The target, an N-acetyltransferase from Corynebacterium, presented a site of mixed chemistry. A binder had to cover proline rings and other nonpolar side chains while also accommodating an exposed strand, with backbone groups, a histidine and a glutamate available for hydrogen bonding.

Target sequence: MITQETNRFVITDDGHRAGHTDYRDHNGERLFFHTEIGPEFGGRGLAGRLVEGALEQTDLPVVAICPFVRGWLEKNDHTHTWRTPTPADITWLQKELSR

Starting design, a 79-residue minibinder: DDEEFFEALASLARSPYYSSLWEKAIVFWFLFRESGRKEYARELARILREGLARGEPDVREIYEEARPDLERYFRENDQ

All structures and effects here were computed, and none were measured in the lab. Edits were always to the binder, and each variant was built on and compared with the best design so far.

V27A was predicted to improve binding. Val27, in the binder's second helix, had packed against target Pro67, which alanine only grazed. Binder Leu9 moved from target Ile90 onto Pro67, and binder Tyr17 traded packing on target Phe33 and His34 for hydrogen bonds to His34 and Leu97. The smaller side chain may have let the binder settle differently. The edit was kept.

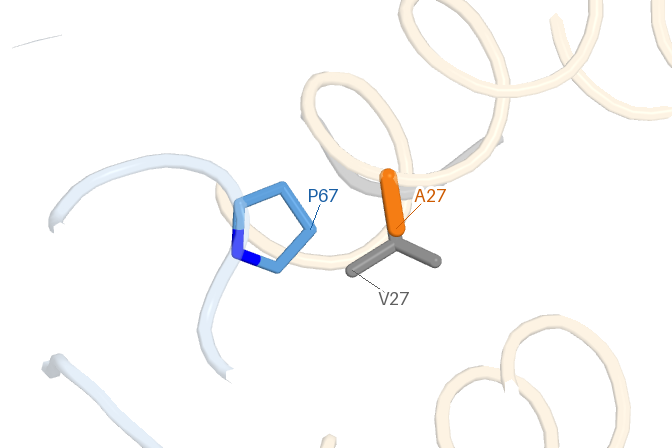
V27A beside target Pro67, with the old side chain in gray, the new one in orange and target residues in blue. Throughout, dashed lines are the polar contacts of just the one model drawn; the text goes by what most predictions agree on, which may be fewer bonds.

F5A+A8V scored far below the best design so far. In the first helix, Phe5 had covered target Pro85, Pro87 and Ile90, whereas alanine reached only Pro87. Val8 added target Pro87 to the Ile90 contact made by Ala8. Losing the aromatic ring was the likelier cause, though the edits were not separated.

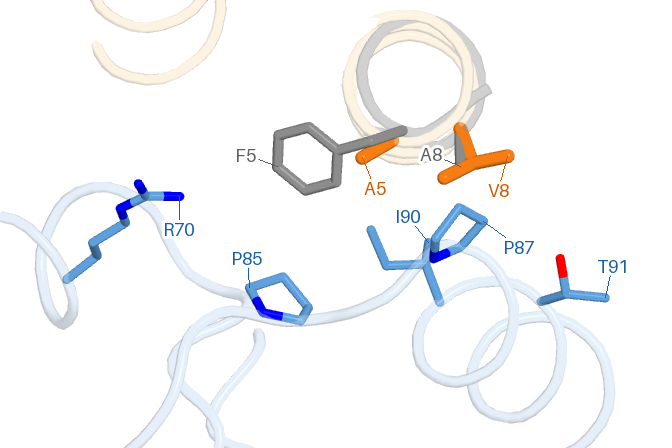
F5A+A8V near target Pro85, Pro87 and Ile90.

With S11P+R54K, predicted binding was greatly reduced. Ser11 lost its hydrogen bond to target Gln94, and position 54 had no stable contact with either side chain. Proline may have distorted the first helix, since binder Phe5 also left target Pro87 and binder Leu9 left Pro67.

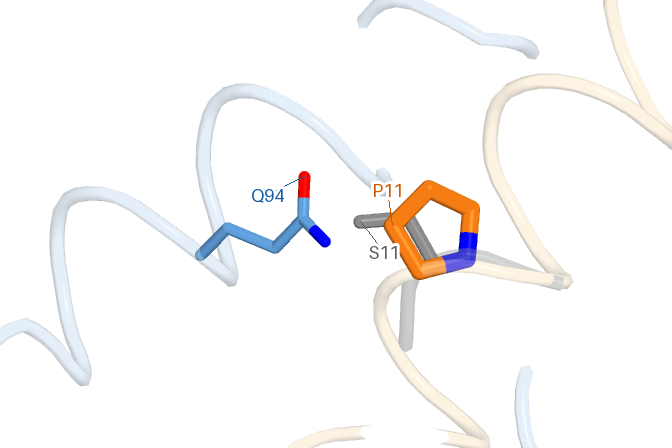
S11P beside target Gln94.

D58Q was predicted to be neutral and was not kept. Asp58, in the fourth helix, had rested on target Gly42 and hydrogen-bonded to the Gly43 backbone. Glutamine gave up that bond but added packing on target Ile37, apparently an even trade.

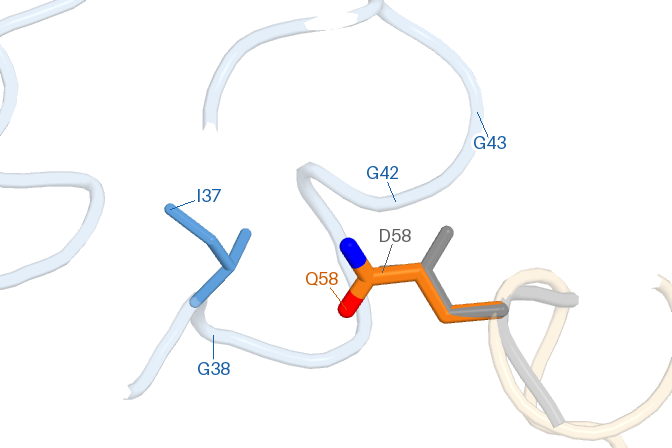
D58Q near target Ile37, Gly42 and Gly43.

F5R+W22Y was predicted to be strongly deleterious. No reliable binding arrangement emerged, so the new contacts were unknown. The pair replaced both Phe5 on its nonpolar patch and Trp22, which had lain against target Thr35, Ala47 and Phe68. Either the charge or the smaller ring could have been responsible.

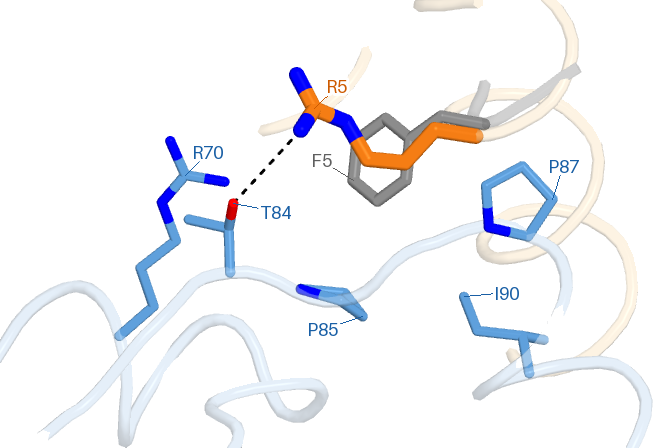
F5R near target Pro85, Pro87 and Ile90.

A27V+W29H was predicted to impair binding. Restoring valine brought back its packing on target Pro67 and removed that of binder Leu9, while position 29 made no lasting contact before or after. This fitted the earlier preference for alanine, although His29 may have contributed.

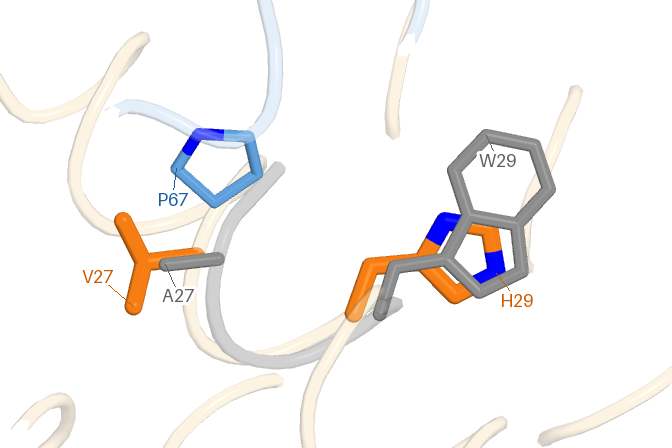
A27V+W29H with target Pro67.

Predicted binding fell sharply with I26M+D58P. The complex could not be modelled with confidence. Ile26, in the second helix, had packed on target Pro67 and Phe68, and Asp58 had bonded to the Gly43 backbone. A flexible methionine might have fitted poorly, or proline might have disturbed the fourth helix.

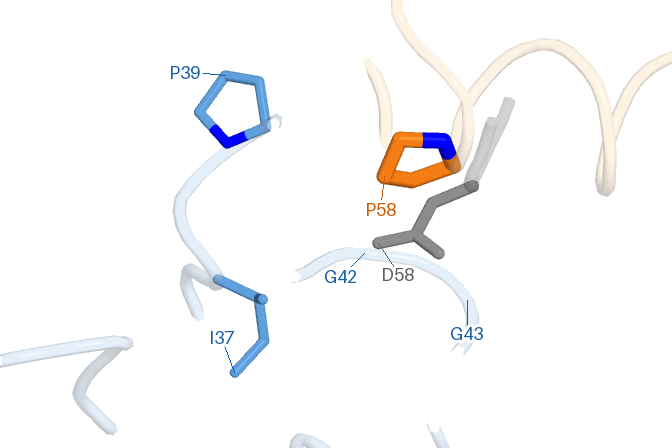
D58P near target Pro39, Gly42 and Gly43.

A8K+E23S was predicted to be beneficial. Lys8 retained target Ile90, added Pro87 and hydrogen-bonded to Thr91, as suits a long nonpolar stem with a polar tip. Ser23 exchanged the glutamate's bonds to target His34 and Thr35 for one to Glu36, which binder Ser19 now bonded as well. Removing a negative charge near Glu36 may have helped, but neither edit was tested alone. Both were carried forward.

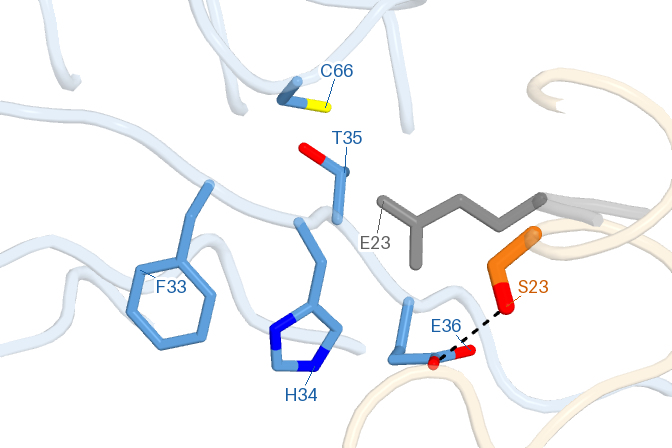
E23S near target His34, Thr35 and Glu36.

F5Y+S19N scored below this new best design. Tyr5 preserved the phenylalanine's packing and added a hydrogen bond to target Arg70. In the binder's loop, however, Asn19 lost both of the serine's bonds to target Glu36, and binder Ser20 and Ser23 lost theirs too. Disruption of this serine cluster plausibly outweighed the new bond.

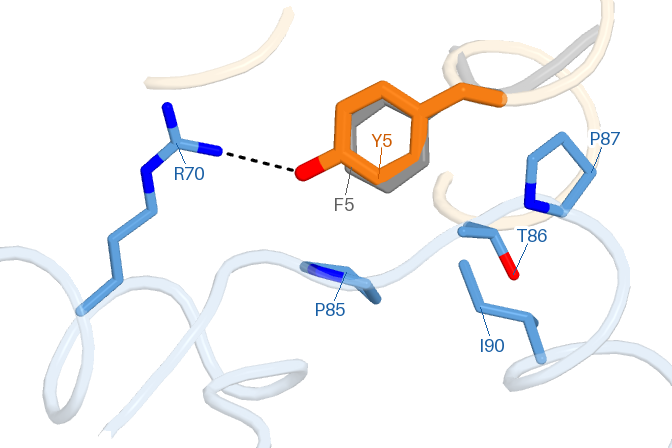
F5Y near target Arg70, Pro85, Pro87 and Ile90.

For Y17I+I26V, predicted binding was improved. Ile17, in the same loop, lost the tyrosine's bond to the target Leu97 backbone but packed on His34 as well as Phe33 and Leu97, and kept its own backbone bond to His34. Val26 still covered target Pro67 and Phe68, and binder Trp22 gained target Ile37. Compact branched side chains seemed to fit well, although the credit could not be divided. The pair became part of the best design so far.

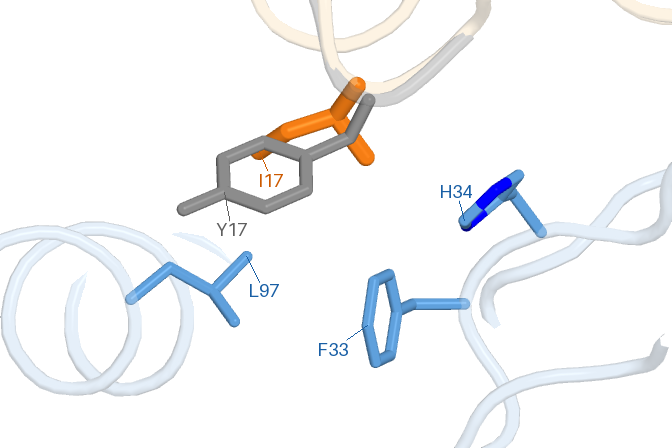
Y17I among target Phe33, His34 and Leu97.

V26A+F30Y was predicted to impair binding severely. Ala26 lost target Phe68 and scarcely reached Pro67. Tyr30, one helical turn along, kept the phenylalanine's packing on target Pro67 and Arg70 and added a hydrogen bond to Arg70. Binder Ile17 also came away from target His34, suggesting that lost bulk at position 26 may have unsettled the wider interface.

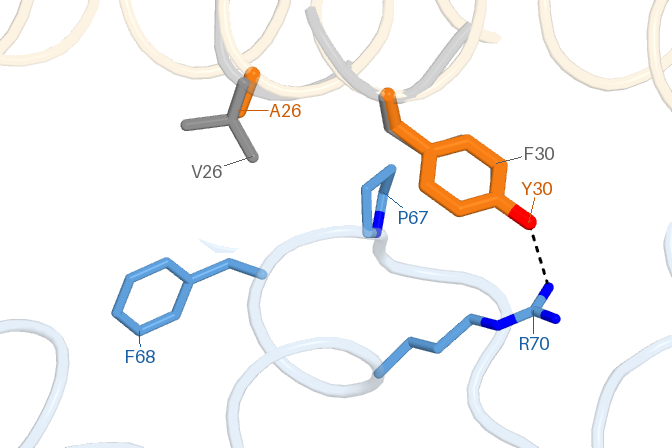
V26A+F30Y near target Pro67, Phe68 and Arg70.

L12A+I17P also scored far below the best design so far. Leu12, in the first helix, had lightly brushed target Phe33, Ile65, Leu93 and Gln94, and alanine made no persistent contact. Pro17 kept the backbone bond to target His34 but none of the isoleucine's packing, and binder Tyr18 lost its hold on Phe33. The pair probably left this nonpolar region underfilled.

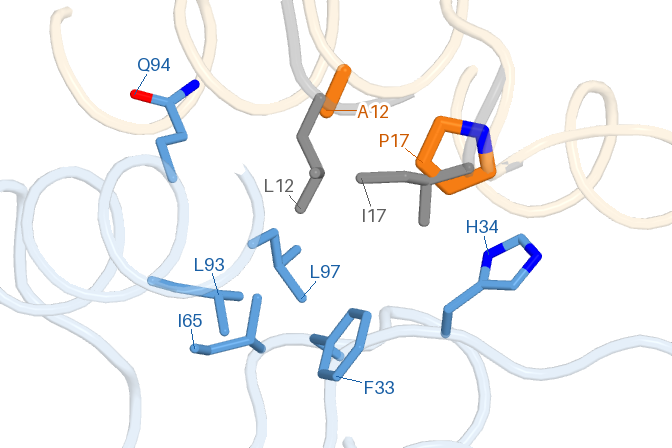
L12A+I17P near target Phe33, His34, Leu93 and Leu97.

L12Y alone was predicted to be deleterious. Tyrosine packed on target Leu93 and Leu97 more fully than leucine had, but binder Tyr18 stopped packing on target Phe33 and binder Trp22 left Ile37. The larger ring may have gained its contacts by displacing others.

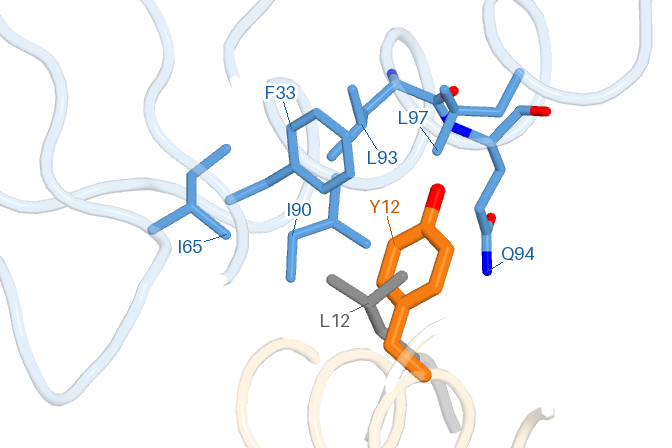
L12Y near target Phe33, Leu93 and Leu97.

D58L+D78G left predicted binding essentially unchanged and was not adopted. Like glutamine earlier, Leu58 stayed on target Gly42 and replaced the Gly43 bond with packing on Ile37. Position 78 had no regular contact in either form. The aspartate's hydrogen bond again appeared replaceable.

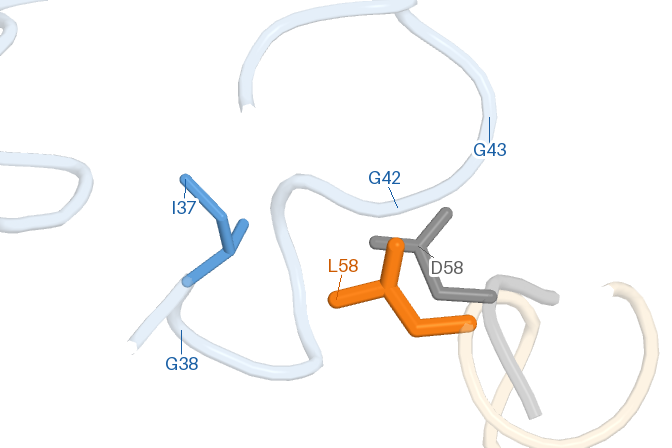
D58L near target Ile37, Gly42 and Gly43.

A large drop in predicted binding followed F5W+E56L. Trp5 reached target Arg70 and kept Pro85 and Pro87, but lost Ile90. Leu56 made only slight contact with target Pro39, where the loop's glutamate had packed. Binder Ile17 lost target His34 and binder Ser19 lost its backbone bond to Glu36, so the bulkier ring may have shifted the binder, though Leu56 could share the blame.

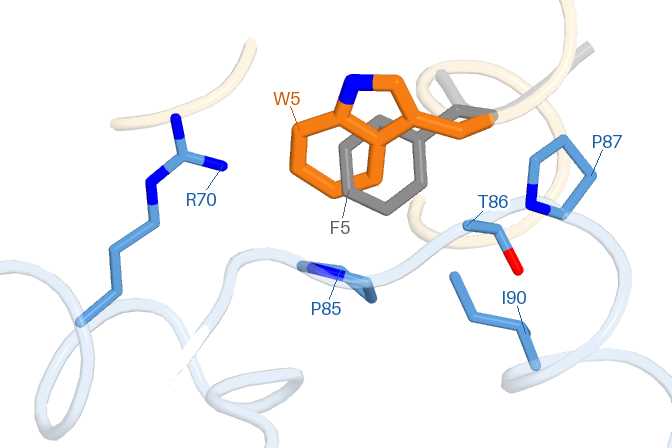
F5W near target Arg70, Pro85, Pro87 and Ile90.

I17E+A45V was predicted to reduce binding. Glu17 held on to target Leu97 and the backbone bond to His34, but no longer packed on Phe33 or His34, and two loop bonds to Glu36 disappeared. Position 45 had no stable target contact with either residue. A carboxylate was probably a poor substitute for isoleucine beside these rings.

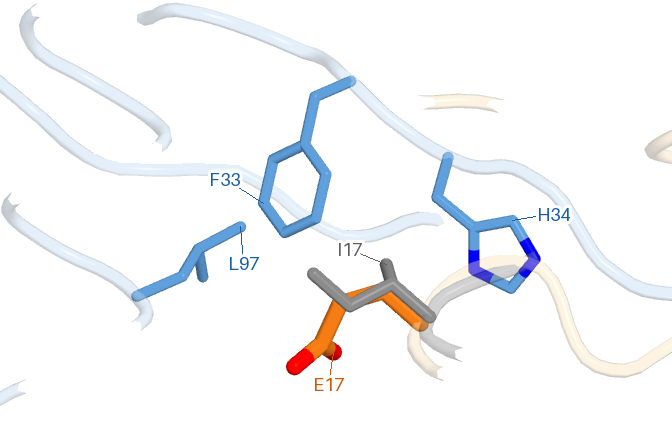
I17E among target Phe33, His34 and Leu97.

V26S scored below the best design so far. Like alanine, serine lost target Phe68 and only skimmed Pro67, and binder Leu9 again left Pro67. As a single edit, it gave the clearest evidence that position 26 benefited from nonpolar bulk.

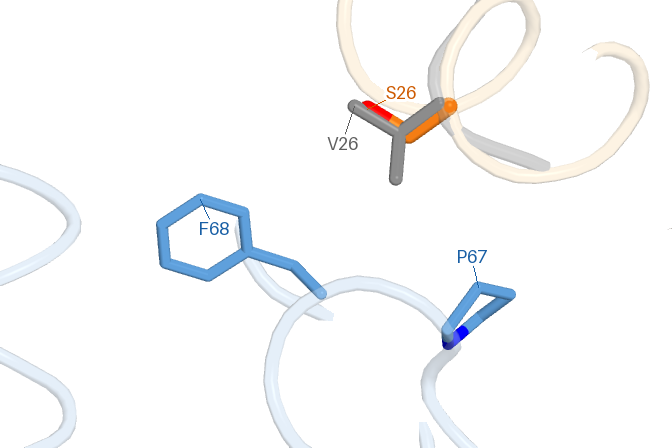
V26S beside target Pro67 and Phe68.

The best design overall combined V27A, A8K+E23S and Y17I+I26V. It scored far above the starting design, and its interface was modelled with confidence.

Final sequence: DDEEFFEKLASLARSPIYSSLWSKAVAFWFLFRESGRKEYARELARILREGLARGEPDVREIYEEARPDLERYFRENDQ

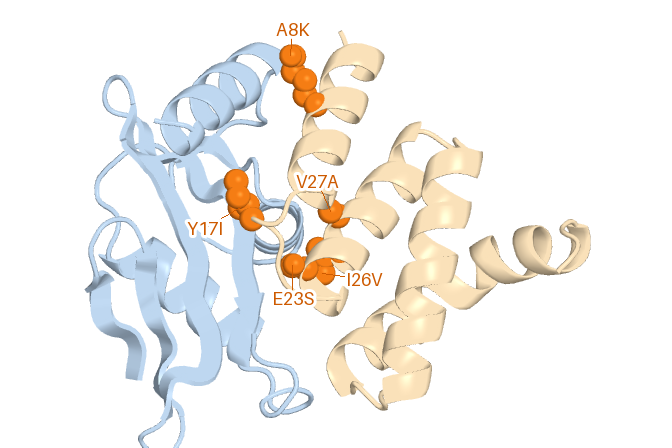
The final complex, with the target in pale blue, the binder in pale orange and side chains that differ from the start as orange spheres.

Overall, the predictions favored well-fitted nonpolar side chains on the target's nonpolar patches. These were binder Phe5 over target Pro85, Pro87 and Ile90, Ile17 against Phe33, His34 and Leu97, Trp22 by Ala47 and Phe68, Val26 on Pro67 and Phe68, and Phe30 on Pro67 and Arg70. A small Ala27 seemed to leave room for binder Leu9 at target Pro67. On the polar side, the favored design had serines at 19, 20 and 23 around target Glu36, bonds from Ile17 and Tyr18 to the target strand, and Lys8 reaching target Thr91. Binder position 58 tolerated aspartate, glutamine or leucine.

The predictions argued against tyrosine at binder position 12 and against shrinking position 26 below valine. From paired edits, and so less certainly, they also disfavored replacing Phe5, putting a charge at 17, or introducing proline at 11, 17 or 58. Extra hydrogen bonds to target Arg70 did not rescue variants that had lost contacts elsewhere.